# Designing a minibinder for NADH dehydrogenase assembly factor 3

The target is NADH dehydrogenase [ubiquinone] 1 alpha subcomplex assembly factor 3 from Gammaproteobacteria.

Target sequence: MKPVTARKRSGTGATVNQMELRPENSEHLQLIRAYEAGSVQIGESFYASSFLLAPARSPVEWQVEQFSQINESDFAEILTLSWDVLLVGTGDQHYLPDLRLQRMLARAGRGIDFMSSRSACATYNLLALDGRAVAAAIILPLRASAVTGR

Starting binder: MGYIQGTPEDELLLLLEEAEKALKSKRKKPSEEVREGAAEMLNAILDVFKKMKKTNPDEKKLKKVKKRVKKVAKEFNKKYGLGGYKFDFDVLE

Folding the sequences together gives this model.
């Protein structure tokens, strides 16, 4: 067991639900921080399921739990928003879209890159801090979830 | 099946490219937010490099990539001042 160690800046946990603490008009000030398996911190809030984040918008829940189930319709919402680069976090492992999905996404005419979710969050931060209009679609896998829950 | 498996090497090259672009960016004095973002990127790079090593890559390729990672780490620390953050630099040995 190797605690990366409780850093002084982390540890806000999942105490704050995201009902009201998000300003809608923020831009590149929203870093995706404290990535660890299955969760991140954005602003003062903690997120434990997949999300979409676009410039000047609060995070929105994304109904994708595993990249293996991804299809074209999962991108419909983020493709309606304004951004120059989209970073897709594929979960704990790095996946790429197959050729059919790649061709559909290429019609958007905008940059879309695929990375593991940790890498996507880190890259998002650098691009946002550099003033780029960047969006993120991040899968946070629900490992313990009985997804079919029957 | 809307996907194929990516590799740690390909992911690492994407991260290194973005980090190297950030080093060329004109930024005056880094805020704490900028320093934190840079630290998170370096940690992501080190994590993916560790994954790449586990794939038993060609030794010549590994040496080339390791040198590039070391350079990014050095330049990030110089540009952003990453004291106070922890990094698993042992993966570079």
């Amino acid at each position: 067991m190797k605690p990366v160690t409780a850093r002084k800046r982390s540890g806000t946990g999942a105490t704050v639900n995201q009902m009201e603490l998000r300003p809608e008009n923020s831009e590149h000030l929203q870093l995706i921080r404290a990535y660890e398996a299955g969760s991140v911190q954005i602003g003062e809030s903690f997120y434990a399921s997949s999300f979409l984040l676009a410039p000047a918008r609060s995070p929105v829940e994304w109904q994708v739990e595993q990249f293996s189930q991804i299809n074209e319709s999962d991108f419909a919402e983020i493709l309606t928003l304004s951004w120059d680069v989209l970073l897709v976090g594929t979960g704990d492992q790095h996946y790429l879209p197959d050729l059919r999905l790649q061709r559909m996404l290429a019609r958007a005419g905008r940059g879309i890159d695929f990375m593991s979710s940790r890498s996507a969050c880190a890259t998002y931060n650098l691009l946002a801090l550099d003033g780029r209009a960047v969006a993120a679609a991040i899968i946070l896998p629900l490992r313990a979830s009985a997804v079919t829950g029957r | 099946m809307g996907y194929i498996q990516g590799t740690p090497e390909d992911e690492l090259l994407l991260l290194l490219e973005e980090a190297e672009k950030a080093l060329k960016s004109k930024r005056k004095k880094p805020s704490e937010e900028v320093r934190e973002g840079a630290a998170e990127m370096l940690n992501a790079i080190l994590d993916v490099f560790k994954k790449m090593k586990k794939t038993n890559p060609d030794e010549k390729k590994l040496k080339k990539v390791k040198k590039r990672v070391k350079k990014v780490a050095k330049e990030f620390n110089k540009k952003y001042g990453l004291g106070g953050y922890k990094f698993d630099f042992d993966v570079l040995e």

Every structure and binding outcome here is a computed prediction, and nothing has been measured.

## E18G

Problem: E18, in the binder's first helix, packs against target T123. Is E18G predicted to strengthen the binder's hold?

Solution: No, predicted binding gets weaker. G18 makes no steady contact, and binder K21 now lies near the like-charged target R132. Although binder F76 gains target L126, glycine probably sacrifices both packing and helix stability. The starting design remains the parent.

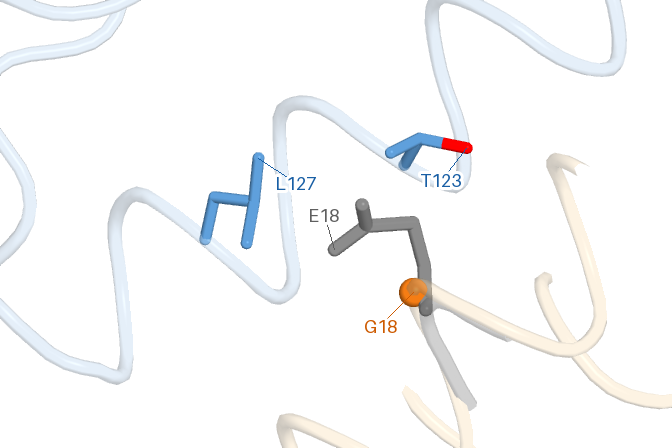
E18G beside target T123 and L127, with the old side chain gray, the new one orange and target residues blue. Here and below, any dashes link polar atoms that lie close in one sampled model; the text follows the consensus of the predictions, so the two can differ.

## E11F/L14Y/E18L

Problem: Along that helix, E11 rests on target H94 and hydrogen-bonds to S116 and S119, L14 meets target M115, and E18 meets target T123. How does E11F/L14Y/E18L change predicted affinity?

Solution: It falls sharply, and the mutant cannot be placed with confidence. Phenylalanine cannot supply E11's hydrogen bonds, a plausible cause, but three simultaneous swaps leave the blame unsettled.

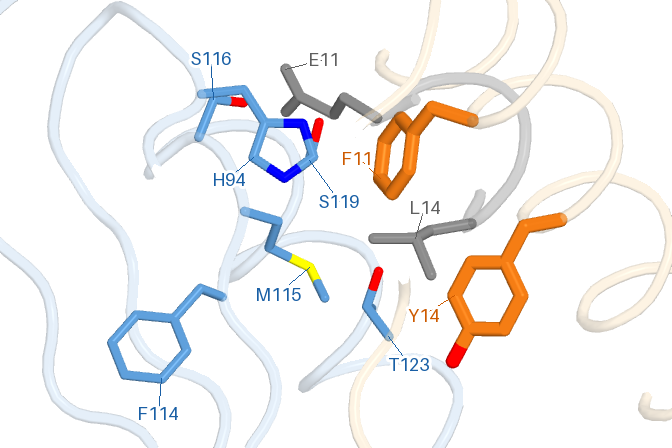
E11F and L14Y with target H94, M115, S116 and S119.

## Y3Q/V34P/K86R

Problem: Y3, in the binder's strand, lies against target F67, S68 and Y95. V34, in the second helix, touches target L129, while loop residue K86 has no steady partner. Is Y3Q/V34P/K86R predicted to bind more poorly than the parent?

Solution: Yes, it is a poorer binder in the model. Q3 loses target F67, while P34 keeps L129 and R86 stays unengaged. The pose shifts, and binder G2 and T7 lose their backbone hydrogen bonds. Either the missing ring or a proline-strained helix could contribute.

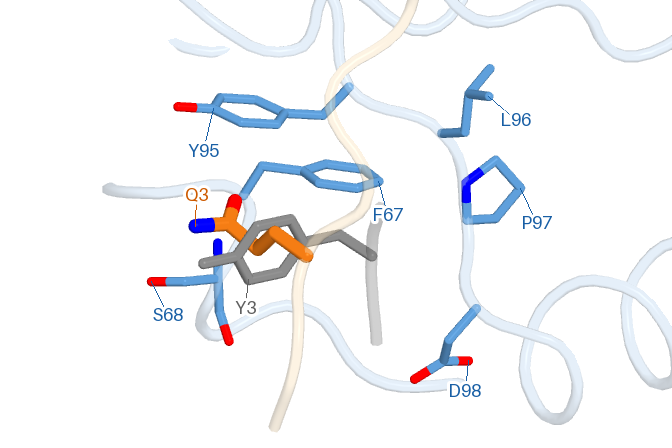
Y3Q with target F67, S68, Y95 and D98.

## E11S/E18V/E33V

Problem: E11 bonds to the target's S116 and S119, E18 contacts its T123, and E33, in the binder's second helix, grazes its L31 and L129. How is E11S/E18V/E33V expected to fare?

Solution: It fares far worse in the prediction, with no reliable pose. Serine may be too short to replace E11, and valines tend to destabilize helices, though these effects cannot be separated here.

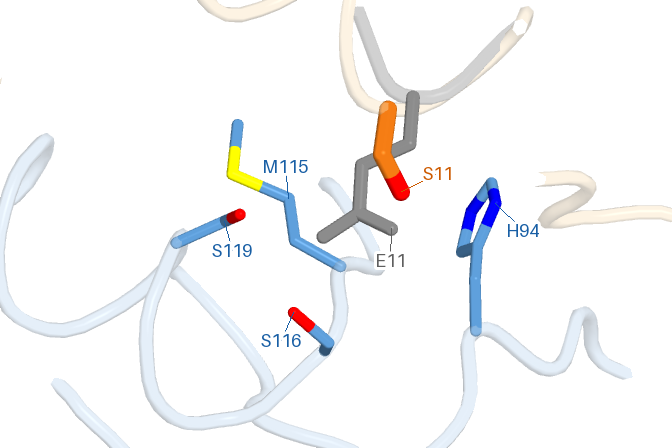
E11S near target H94, S116 and S119, with the mutant laid onto the parent's pose.

## Y3R/E11R/V34A

Problem: Y3 packs with target F67, S68 and Y95, E11 bonds to target S116 and S119, and V34 meets target L129. Is Y3R/E11R/V34A a predicted gain, a loss, or neutral?

Solution: A large predicted loss. The binder adopts a different pose, where R3 has no steady partner, R11 lies on target L96, and A34 only brushes target L126 and L129. Disturbing three contact points together probably undermines the original arrangement.

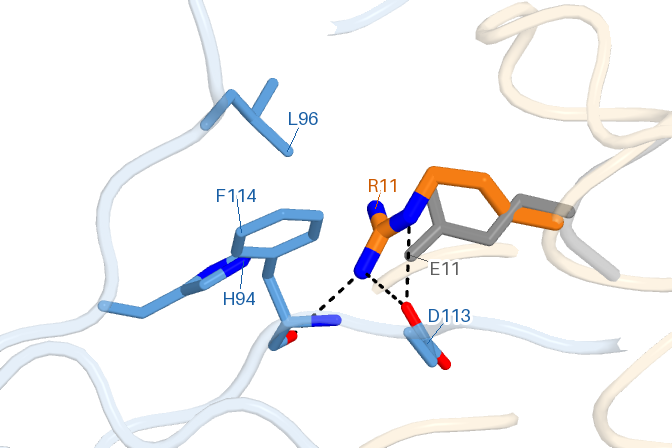
E11R with target H94, L96, D113 and F114, with the old binder laid onto the new pose.

## M1N/Q5I/E33K

Problem: At the binder's tip, M1 grazes target S68 and D98. Strand residue Q5 packs against target Y95, and E33 skims target L31 and L129. Does M1N/Q5I/E33K tighten the modelled hold?

Solution: Yes, predicted binding strengthens, and this mutant becomes the parent. N1 makes only light contacts, and I5 keeps target Y95 with a greasier side chain well suited to a strand. K33 packs against target L31 and hydrogen-bonds to the backbone of L29. Any of these swaps may contribute.

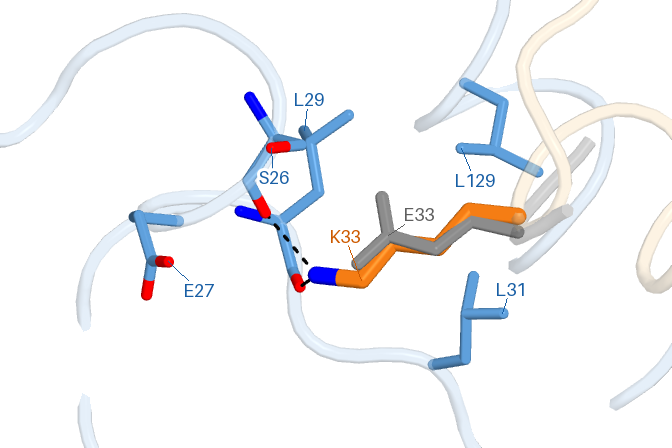
E33K with target S26, E27, L29 and L31.

## Y3D

Problem: Binder Y3 still contacts target F67, S68 and Y95. What does Y3D alone do to predicted affinity?

Solution: Predicted affinity falls. D3 keeps target S68 and Y95 but misses F67, the pose shifts, and binder G2 loses its backbone bond to target D98. A short, charged side chain probably suits this aromatic patch poorly.

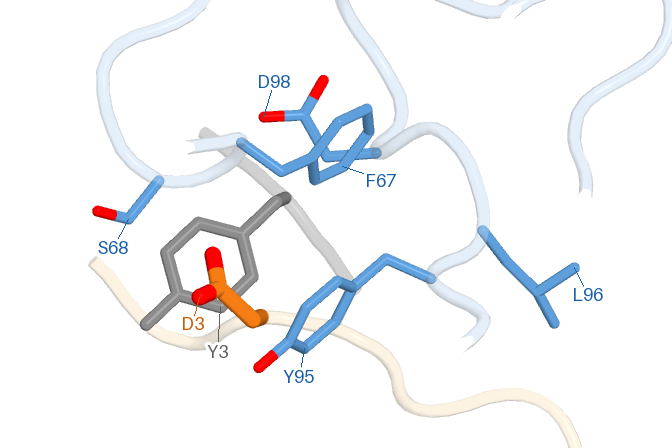
Y3D with target F67, S68, Y95 and D98.

## I4L

Problem: I4, in the binder's strand, forms a backbone hydrogen bond with target L96. Is I4L a poorer binder in the model?

Solution: No, it is predicted to be equivalent, so the parent keeps I4. L4 retains the bond, which needs no particular side chain. Binder G2 loses its bond to target D98, apparently at little cost.

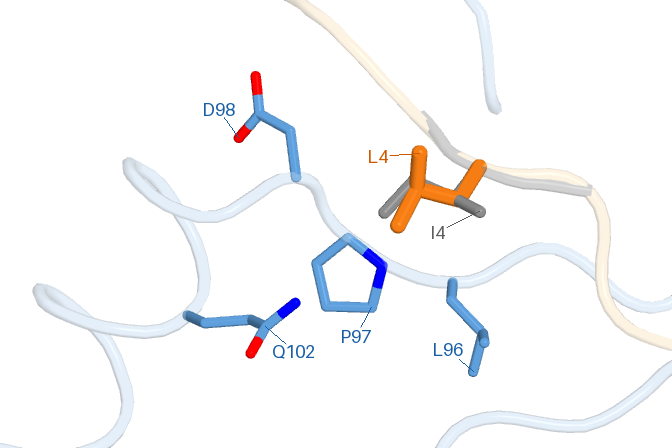
I4L with target L96, P97, D98 and Q102.

## V48A

Problem: V48, in the binder's second helix, only just reaches target S119. How should we expect V48A to fare?

Solution: It fares worse in the prediction. A48 has no steady target contact, but losing so faint a touch hardly explains the result. Valine may instead support the binder's own packing.

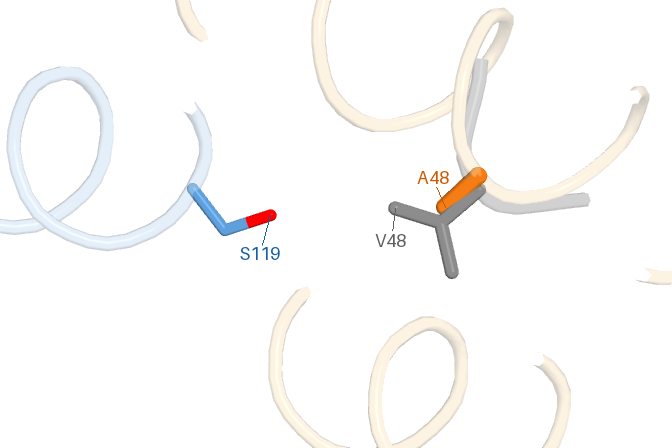
V48A near target S119.

## E18Y

Problem: In this parent, E18 packs against target T123 and sits near the like-charged target D113. Would you label E18Y a predicted gain, a loss, or neutral?

Solution: A predicted gain, and the mutant becomes the parent. Y18 contacts target L87, D113, T123 and L127 and hydrogen-bonds to D113, which binder L14 now also touches. Tyrosine likely replaces repulsion with a bond while covering a largely hydrophobic patch. Glycine also removed the charge but offered nothing in return.

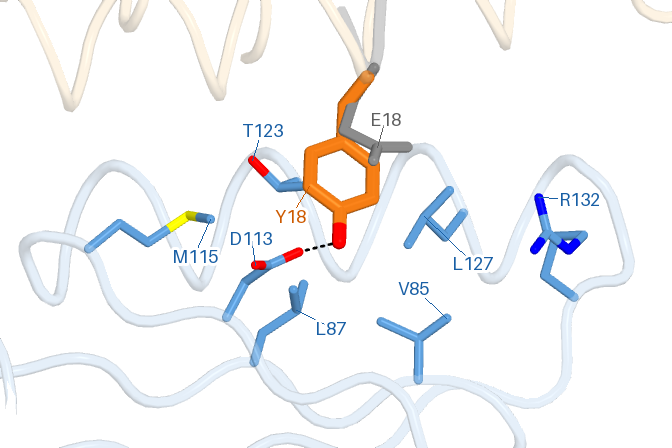
E18Y with target L87, D113, T123 and L127.

## Y3Q/E11W/R27I

Problem: Y3 lies on target F67, S68 and Y95. E11 packs against target H94 and M115 and bonds to S116 and S119. Binder loop residue R27 bonds to the backbone of target L129. Does Y3Q/E11W/R27I strengthen predicted binding?

Solution: No, predicted binding gets much weaker. Q3 again misses target F67, W11 keeps a bond to target S119 but none to S116, and I27 trades its bond for packing against target D130. Scattered new contacts elsewhere apparently cannot offset these combined losses.

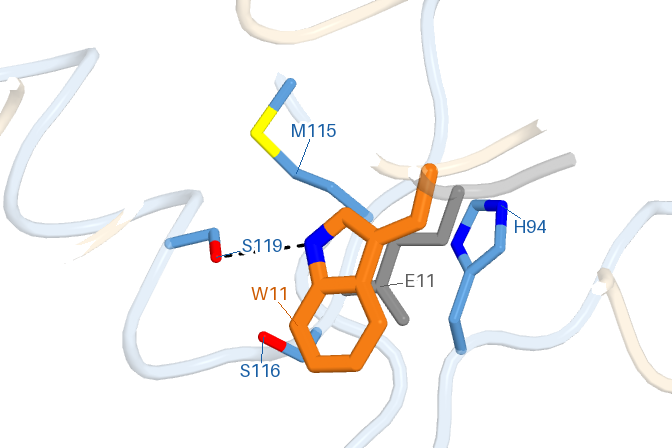
E11W with target H94, M115, S116 and S119.

## V34Y

Problem: Binder V34 rests against target L129. How does predicted affinity respond to V34Y?

Solution: It holds steady, and V34 stays. Y34 keeps the packing and adds a hydrogen bond to the backbone of target L129, while binder R27 gains one to target D130. These extra bonds bring no clear benefit, perhaps because water competes for them.

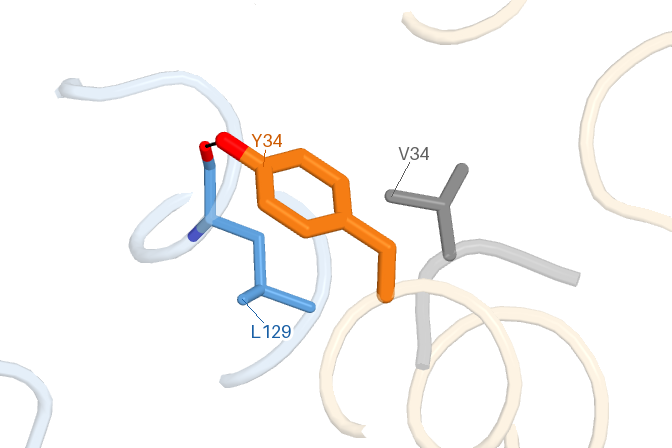
V34Y beside target L129.

## Y3P/Y18F/K33Y

Problem: Y3 covers target F67, S68 and Y95, and Y18 bonds to target D113. In this parent, K33 bonds to the backbone of target S26 and E27 and packs against E27 and L31. Is Y3P/Y18F/K33Y predicted to be a poorer binder?

Solution: Yes, a poorer one in the model. P3 and F18 keep their packing partners, but F18 lacks the hydroxyl that bonded to target D113, and Y33 retains only target L31. The lost hydrogen bonds may matter, as may proline in a strand; no swap is isolated.

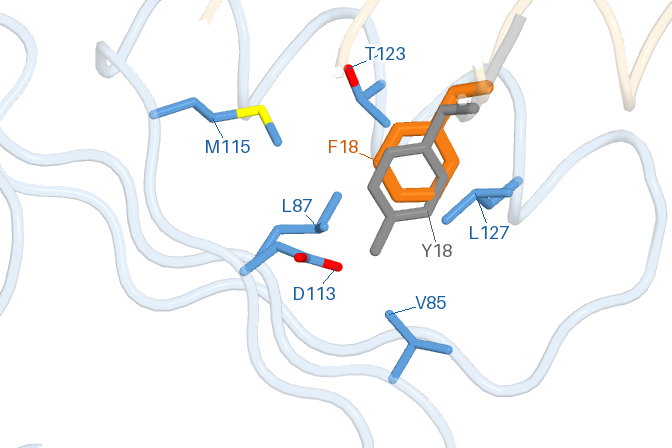
Y18F with target L87, D113, T123 and L127.

## N1V/T7L/E11S

Problem: N1 now packs against target I70 and N71 and bonds to the I70 backbone. Loop residue T7 grazes target H94, and E11 bonds to target S116 and S119. How does N1V/T7L/E11S fare in the prediction?

Solution: Its predicted binding is far worse. V1 and L7 merely brush target D98 and H94, respectively, and S11 keeps only its packing against H94. The lost serine bonds are the leading suspect, since every mutant replacing E11 has done very badly, though always with other swaps.

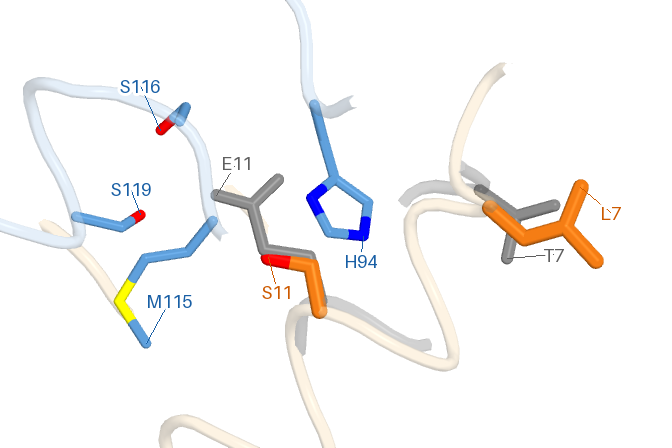
E11S and T7L with target H94, M115, S116 and S119.

## N1Y

Problem: Binder N1 contacts target I70 and N71, with a hydrogen bond to the I70 backbone. Is N1Y a predicted gain, a loss, or neutral?

Solution: Neutral in the prediction, so N1 stays. Y1 loses the bond and only skims target S68, I70 and N71, suggesting that this terminal contact contributes little.

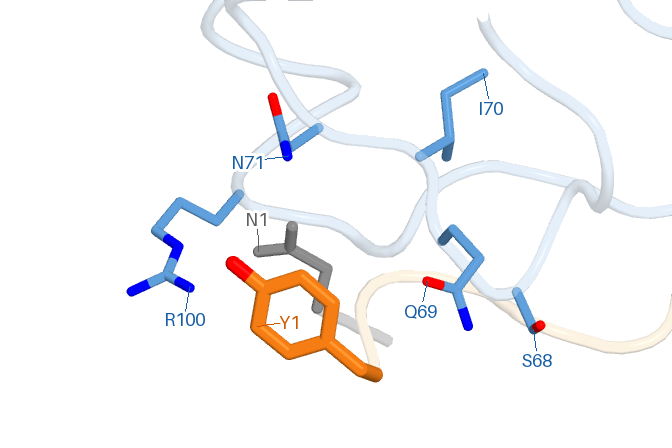
N1Y with target S68, I70 and N71.

## G2D

Problem: G2, just before the binder's strand, hydrogen-bonds through its backbone to target D98. Does G2D strengthen the predicted hold?

Solution: No, predicted binding stays roughly where it was, and G2 is retained. D2 loses the bond and brings a negative charge near target D98. The contacts do not explain this tolerance, although the chain end may be flexible.

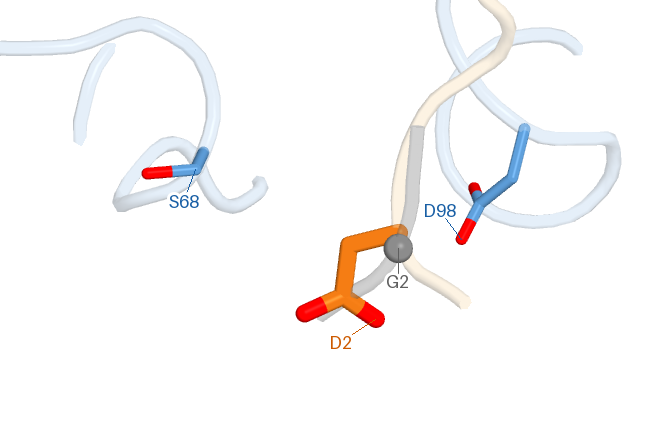
G2D near target S68 and D98.

## What the target asks of a binder

The best design carries M1N/Q5I/E18Y/E33K. It has a confidently modelled interface and is predicted to bind far better than the start.

Final binder: NGYIIGTPEDELLLLLEYAEKALKSKRKKPSEKVREGAAEMLNAILDVFKKMKKTNPDEKKLKKVKKRVKKVAKEFNKKYGLGGYKFDFDVLE

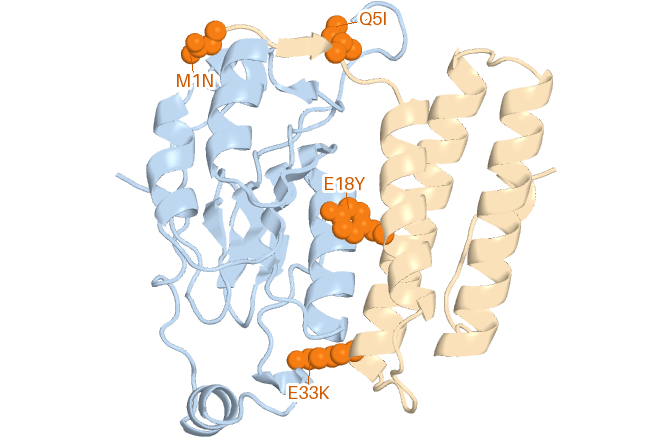
The final complex, with the target pale blue, the binder pale orange and side chains changed from the start as orange spheres.

The predictions favor a binder whose I4 and G6 pair through their backbones with target L96 and H94, with tyrosine at position 3 against target F67 and Y95. In the first helix, they favor glutamate at 11 for target S116 and S119, and tyrosine at 18 to cover target L87, T123 and L127 while bonding to D113. Binder L14, L15 and M41 supply hydrophobic packing in the final model, and binder E36 and D47 form salt bridges with target R33 and R118, although none is tested alone.

I5 and K33 are worth keeping, with their individual contributions unresolved. Positions 1, 2, 4 and 34 each tolerate a single swap without predicted benefit. The predictions argue against aspartate at 3, glycine or an acid at 18, alanine at 48 and, on the evidence of combined swaps, replacing E11.